Researcher: The surface this minibinder covers, on an ABM domain-containing protein from Bacteroidota, takes in a helix, the adjoining strand and the N-terminal segment.

The target is: MKRKYPMLNLFVLIFISFTMVETANAQHNDRKFRIAKIQVYPQYLEEYKAALAEHAKDAVLLEPGVLALQAVYDKSNPRNVTVFEVYANEEAYQIHLKTKHFLKYKNGTLKMVKSLDLVEVAPIGIEIKNVLSKQ

The starting binder is: MTEEEIKKLLDEGMKKVDEYLANGITEEGAEKLKFDLAAALFIAEAYIDNNGASPELEEKFDELAFIYYYMTEF

Here is the predicted structure of the unmutated complex.
């Protein structure tokens, strides 16, 4: 029998992650880059896309520390959603996690998401024209 | 406990998810939900480790466990 999300492993991972965050170097204000790879249940696809679009808009408009939150879906398999996230620093990310619009999105989509893969990434290049950076 | 009792425990956990979503999304409600789900999943996992699981039980466990993971890790 294979369990995808065993409770014992989840408890250990949570403890380790918490400890590592507390030892992070608070002197560095380096930008934080993340990719979220999300698979959405088909019956929720349109509702999920709307929730994510609202969340992305709110995050960028309301949080100076959210520099980008860009979401796309694979046209060949639209239930596969990718979100590219840029935060001004680790503090900005922690603030983001506590906002009302994040809680609304995250917990409001609890039944819509089939899988989630969070990847911390480093940029090779971040270029955008001024037209696309305007709201 | 029997497999049917474990399925019922997991169904009640999913019902609490539905109630949380229906009652408005709050930080306090999310913390209570996380606690309730962790309790149900711990009991269900212990049963499954000792007795195995039908495909139906496994699916119910995996669904609720992912919701807990999503709430705690994302």
């Amino acid at each position: 029998m294979k369990r995808k999300y065993p409770m014992l492993n989840l408890f250990v991972l949570i403890f380790i992650s918490f400890t590592m965050v507390e030892t992070a170097n608070a002197q560095h204000n380096d930008r934080k880059f993340r990719i979220a790879k999300i698979q959405v249940y088909p019956q929720y696809l349109e509702e999920y896309k709307a929730a994510l679009a609202e969340h992305a808009k709110d995050a960028v408009l309301l949080e100076p520390g959210v520099l980008a939150l860009q979401a796309v879906y694979d046209k060949s398999n639209p239930r596969n959603v990718t979100v590219f996230e840029v935060y001004a620093n680790e503090e900005a990310y922690q603030i983001h996690l506590k906002t009302k619009h994040f809680l609304k999105y995250k917990n409001g989509t609890l039944k819509m998401v089939k899988s989630l893969d969070l990847v911390e990434v480093a940029p090779i290049g971040i270029e955008i024209k001024n037209v696309l950076s305007k709201q | 406990m029997t497999e049917e009792e474990i399925k019922k425990l997991l169904d009640e956990g999913m019902k609490k998810v539905d109630e949380y979503l229906a009652n408005g999304i709050t930080e306090e409600g999310a913390e209570k939900l996380k606690f309730d789900l962790a309790a149900a999943l711990f009991i269900a996992e212990a049963y499954i480790d000792n007795n195995g699981a039908s495909p139906e039980l496994e699916e119910k466990f995996d669904e609720l466990a992912f919701i807990y993971y999503y709430m705690t890790e994302f």

Modeller: Nothing here is measured, as the structures are predictions and every binding outcome is inferred from them.

Researcher: The first step puts tyrosine in place of the binder's Leu41, which rests against target Met7 from helix 2. What happens?

Modeller: Predicted affinity is essentially unchanged, so the starting design remains the running best. Tyrosine loses the contact, which suggests it contributes little.

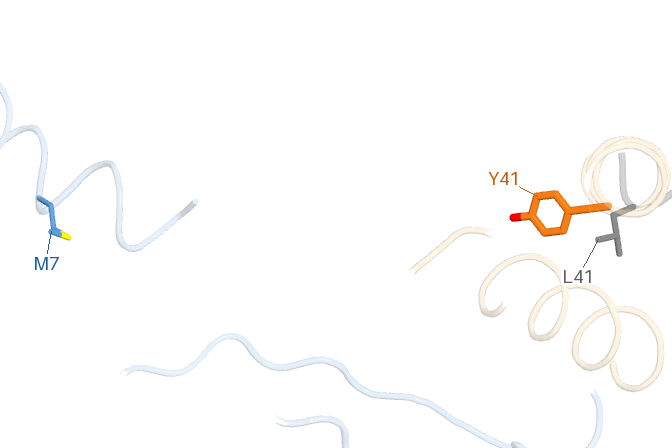
Tyrosine replaces Leu41 near target Met7, with the old side chain gray, the new orange and target residues blue. Each close-up shows one of several predicted models, with close polar atoms joined by dashes; the text goes by what most predictions agree on, which may be fewer bonds.

Researcher: Next come phenylalanine in place of Asp18, tyrosine for Glu45, serine for Asp62 and glutamine for Phe66. Asp18 and Glu45 form salt bridges with target Lys111 and Arg3 respectively, Asp62 grazes the N-terminal segment, and Phe66 covers target Tyr5 and Val113 through Leu116.

Modeller: Predicted binding is far weaker, with no reliable pose. Losing salt bridges and aromatic packing could both matter.

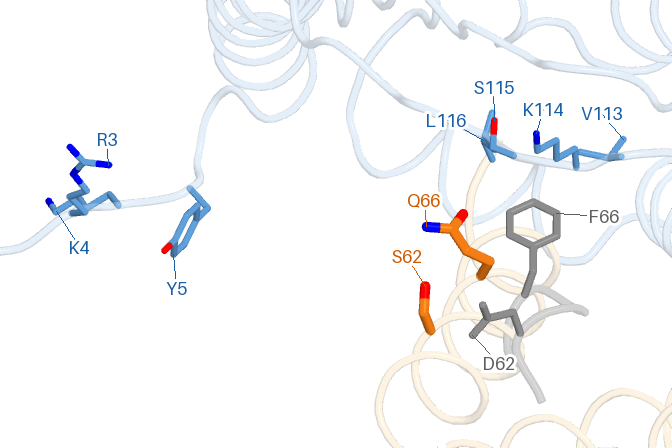
Glutamine replaces Phe66 and serine Asp62, near target Tyr5 and Val113 through Leu116.

Researcher: What about proline in place of Leu21, which touches target Lys111, and glutamate for Tyr69, which touches target Tyr5 and Leu10?

Modeller: The pair is predicted to be neutral and is dropped. Neither new residue holds a contact, so the old ones seem dispensable.

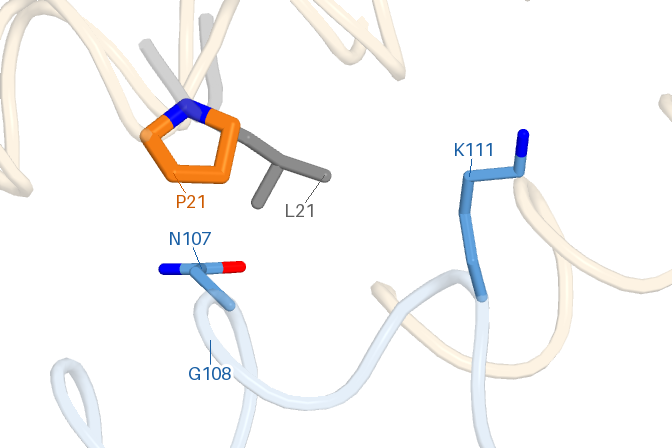
Proline replaces Leu21 near target Asn107 and Lys111.

Researcher: And isoleucine in place of Ala30, which skims target Leu103 and Asn107, with phenylalanine for Glu45, which engages target Arg3 and Pro6 through Leu8?

Modeller: Predicted affinity holds level, and neither is kept. Ile30 meets target Asn107 while Phe45 disengages, so the effects may be small or may cancel.

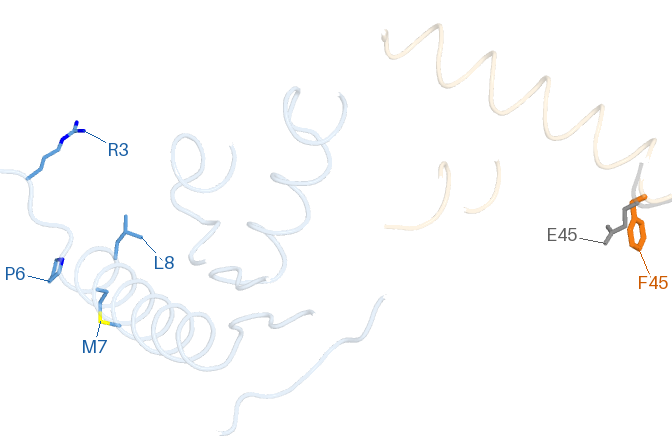
Phenylalanine replaces Glu45 near target Arg3 and Met7.

Researcher: Binder Tyr20, on helix 1, hydrogen-bonds to target Asn107 and leans on Leu110. What does glutamine in its place do?

Modeller: The predicted effect is negligible, and tyrosine stays. Glutamine makes no lasting contact, implying a secondary role for this position.

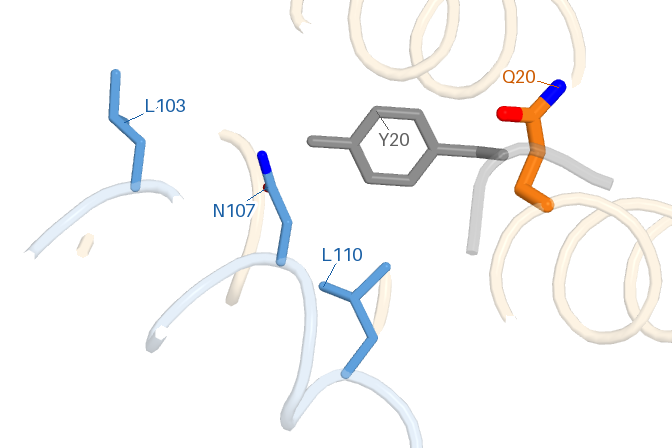
Glutamine replaces Tyr20 near target Asn107 and Leu110.

Researcher: And histidine in place of Tyr68, which reaches target Met7 from helix 3?

Modeller: It is predicted to be neutral and is set aside. Histidine lets go of Met7, again suggesting that single contacts there matter little.

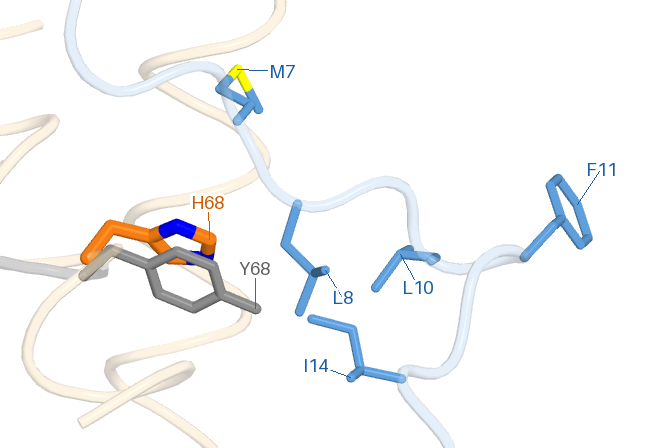
Histidine replaces Tyr68 near target Met7 and Phe11.

Researcher: The binder's terminal Phe74 lies against target Lys106. What about glutamate in its place?

Modeller: That is expected to enhance affinity, and it becomes the running best. Glu74 makes backbone hydrogen bonds with target Arg34 and Tyr93 and touches Leu97. An acidic terminus plausibly suits this patch of hydrogen-bond donors and positive charge.

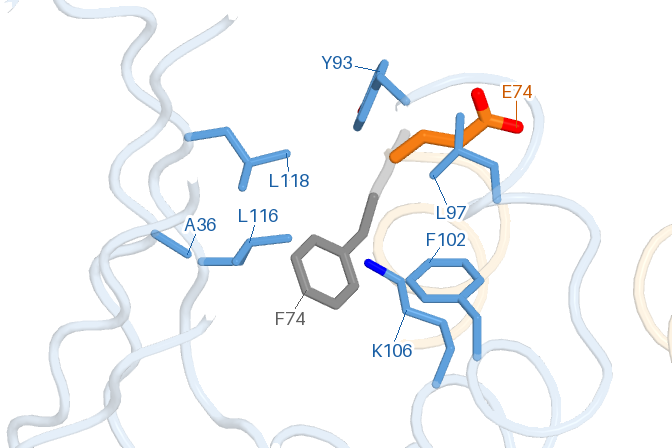
Glutamate replaces Phe74 near target Tyr93, Leu97 and Lys106.

Researcher: Now take aspartate in place of Glu27, tryptophan for Asp49, glutamate for Tyr70 and leucine for Met71. On the target, Glu27 touches Leu103, Asp49 pairs with Arg3 and Met71 meets Leu110. Tyr70 nestles among target Lys106, Leu110, Val113 and Leu116, hydrogen-bonding to Thr109.

Modeller: Predicted affinity decreases sharply, and the binder cannot be placed with confidence. A charge in Tyr70's largely nonpolar site is a likely cause, though it isn't isolated.

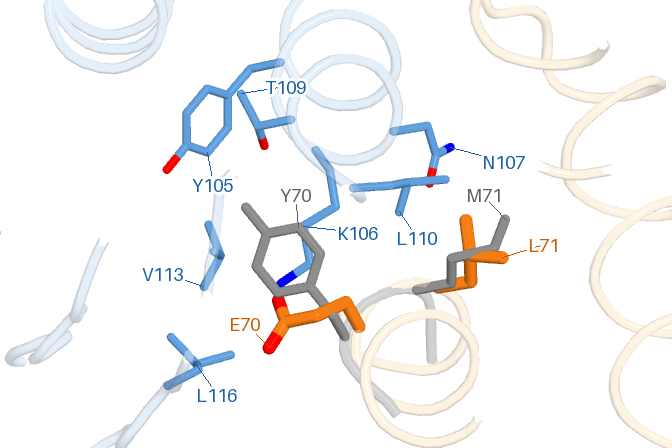
Glutamate replaces Tyr70 and leucine Met71, overlaid on the earlier pose near target Lys106 and Leu110.

Researcher: What of methionine in place of Leu41, aspartate for Glu58, tyrosine for Phe66 and valine for Ile67? Their respective target partners are Met7, Arg3 (faintly), Tyr5 with Val113 through Leu116, and Leu110.

Modeller: The predicted effect is strongly negative. No trustworthy pose emerges, but such conservative mutations suggest a tight fit, perhaps around binder positions 66 and 67.

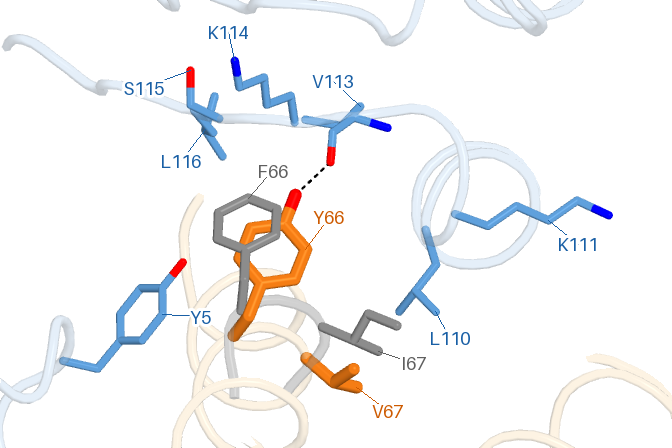
Tyrosine replaces Phe66 and valine Ile67, near target Leu110 and Val113.

Researcher: And aspartate in place of Thr26, a loop residue without a stable contact?

Modeller: Predicted binding is about the same, so threonine stays. Aspartate only brushes target Leu103, probably too lightly to matter.

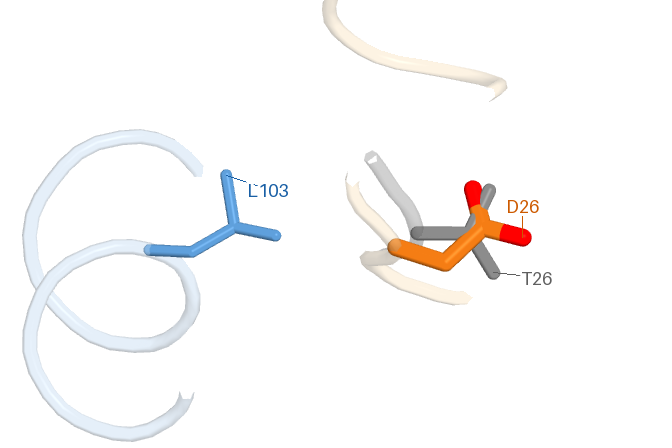
Aspartate replaces Thr26 near target Leu103.

Researcher: Next is glutamine in place of Glu27, beside target Leu103, with aspartate for Phe61, which touches target Arg3 and Met7.

Modeller: Predicted affinity increases, and both join the running best. Gln27 keeps its contact, Asp61 has no steady partner, and binder Tyr20 regains its hydrogen bond to target Asn107. These contacts don't clearly explain the gain.

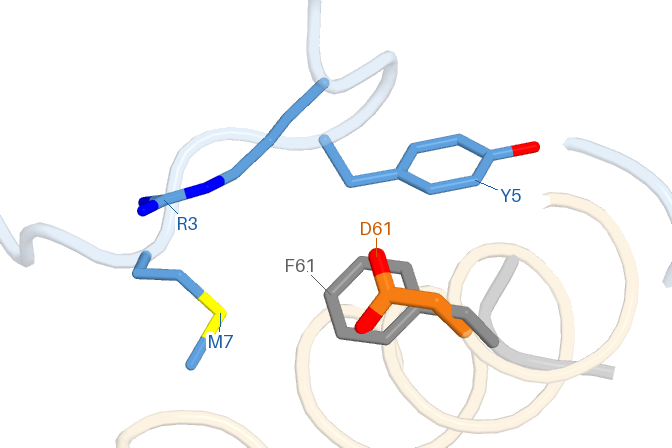
Aspartate replaces Phe61 near target Arg3 and Met7.

Researcher: How about valine in place of Ile48, glutamate for both Ala53 and Asp62, and phenylalanine for Tyr70? Only Tyr70 consistently engages the target, including that bond to Thr109.

Modeller: The set is expected to reduce affinity greatly, and its pose is uncertain. The missing tyrosine hydroxyl is the natural suspect, although the other mutations may contribute.

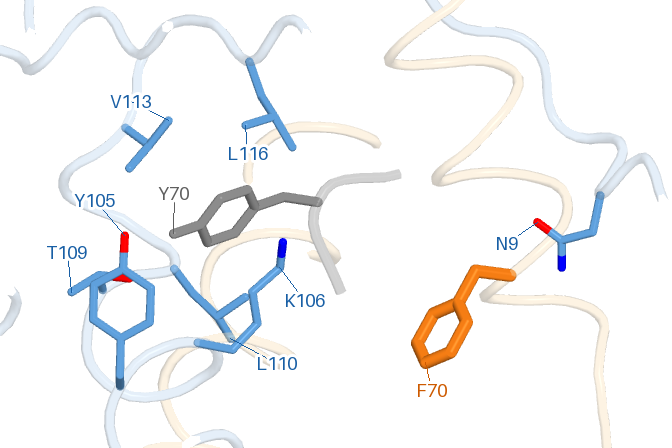
Phenylalanine replaces Tyr70, overlaid on the earlier pose near target Thr109 and Leu110.

Researcher: What about just leucine in place of Phe66, which spans target Val113 through Leu116?

Modeller: Predicted binding is much weaker. Of that stretch, leucine reaches only Lys114, suggesting that a broad, flat ring covers the strand better.

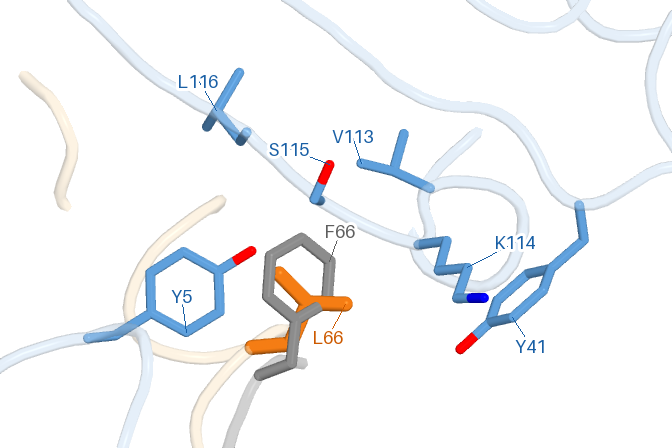
Leucine replaces Phe66 near target Val113 through Leu116.

Researcher: And methionine in place of that same Phe66, with valine for Leu21, arginine for Glu45 and glutamate for Asp62? Leu21 touches target Lys111, while Glu45 and Asp62 currently lack steady partners.

Modeller: Together they are predicted to be deleterious. Val21 only grazes the target, and Met66 retains target Lys114 and Ser115 but misses Val113 and Leu116, which again points to incomplete coverage.

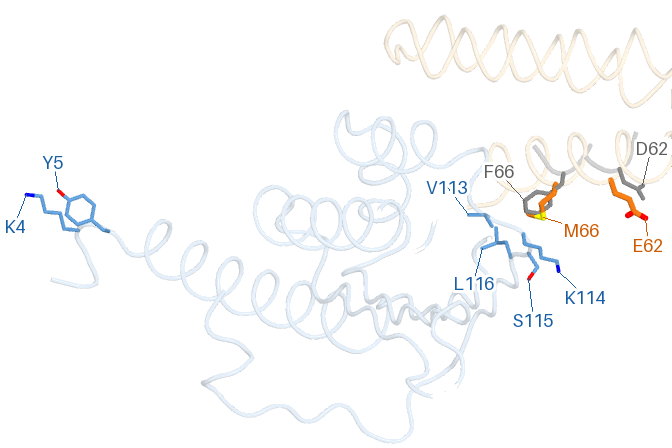
Methionine replaces Phe66 and glutamate Asp62, near target Lys114 and Ser115.

Researcher: What does leucine in place of Met71, against target Leu110, do alone?

Modeller: Predicted affinity decreases steeply. Leucine still touches Leu110, so the contacts leave this unexplained.

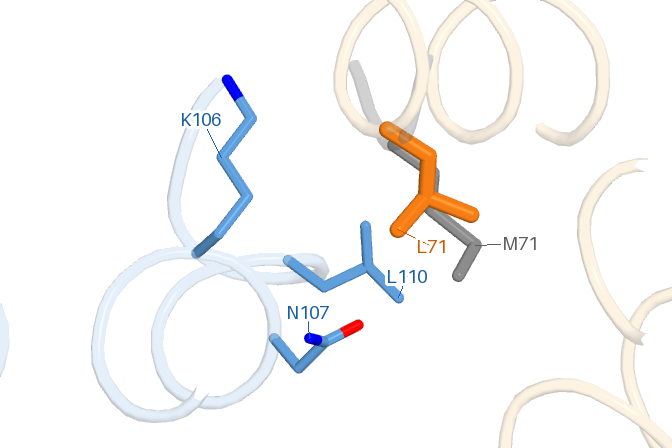
Leucine replaces Met71 near target Leu110.

Researcher: Another step combines leucine in place of Met71 with glutamate for both Phe35 and Ala38, and serine for Glu73. Met71 meets target Leu110, Phe35 and Ala38 hold no stable contacts, and Glu73 has a backbone hydrogen bond with target Lys106.

Modeller: Predicted binding is far stronger, making this the running best. Leu71 touches target Lys106 and Leu110, Ser73 keeps the backbone bond, Glu38 skims target Met7 and Leu10, and Glu35 stays free. Binder Leu21, Ile25 and Gln27 find new target partners in Asn107, Lys104 and Lys98. The binder seems to settle differently, which might accommodate the leucine, but no single mutation can take credit.

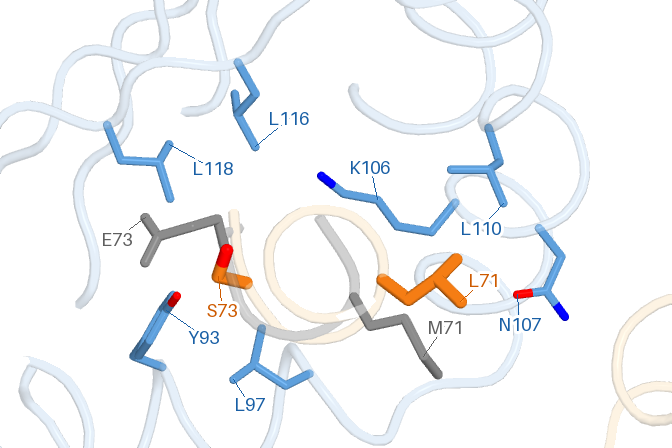
Serine replaces Glu73 and leucine Met71 near target Lys106 and Leu110, with the old binder overlaid on the new pose.

Researcher: And leucine in place of Ile25, a loop residue resting on target Leu103 and Lys104?

Modeller: The predicted effect is negative. Leucine trades both for target Asn107, so isoleucine's branching probably fits better.

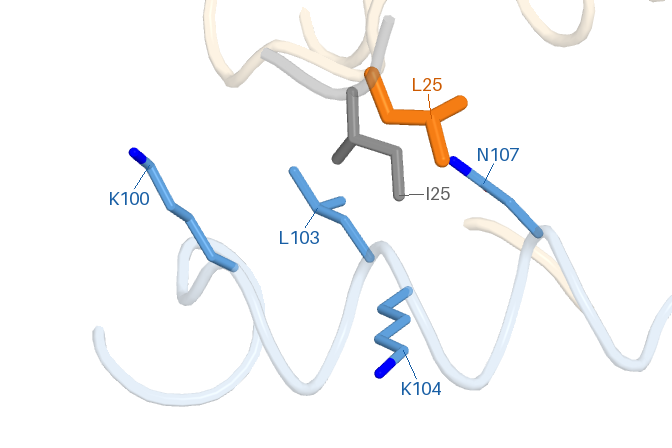
Leucine replaces Ile25 near target Leu103, Lys104 and Asn107.

Researcher: Which design is best overall?

Modeller: The one carrying Gln27, Glu35, Glu38, Asp61, Leu71, Ser73 and Glu74. Its interface is confidently modelled, and its predicted binding is far stronger than at the start.

Its sequence is: MTEEEIKKLLDEGMKKVDEYLANGITQEGAEKLKEDLEAALFIAEAYIDNNGASPELEEKDDELAFIYYYLTSE

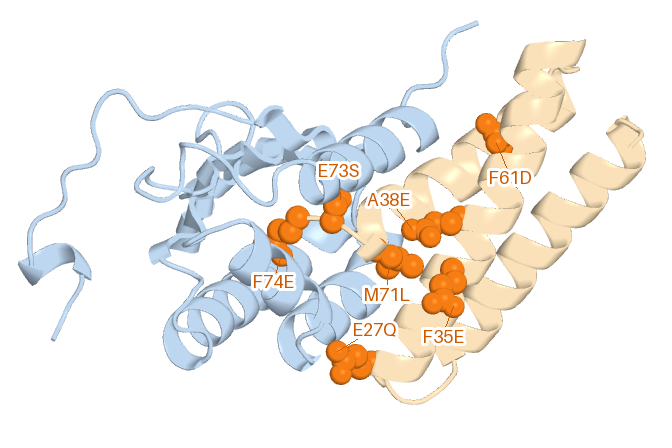
The final complex shows the target in pale blue, the binder in pale orange and the mutated side chains as orange spheres.

Researcher: So what does this target want from a binder?

Modeller: The predictions favor two aromatic anchors on binder helix 3. Phe66 lies over target Val113 and Ser115, while Tyr70 sits among nonpolar side chains and hydrogen-bonds to target Thr109, though its evidence comes only from combined mutations. They also favor isoleucine at binder position 25 and a terminal glutamate, which ends up hydrogen-bonded to target Arg34, His55, Tyr93 and His96. Individual contacts with the target's N-terminal segment appear more forgiving. The predictions argue against nonaromatic replacements for Phe66, disturbing Tyr70, and introducing Leu71 without its accompanying mutations.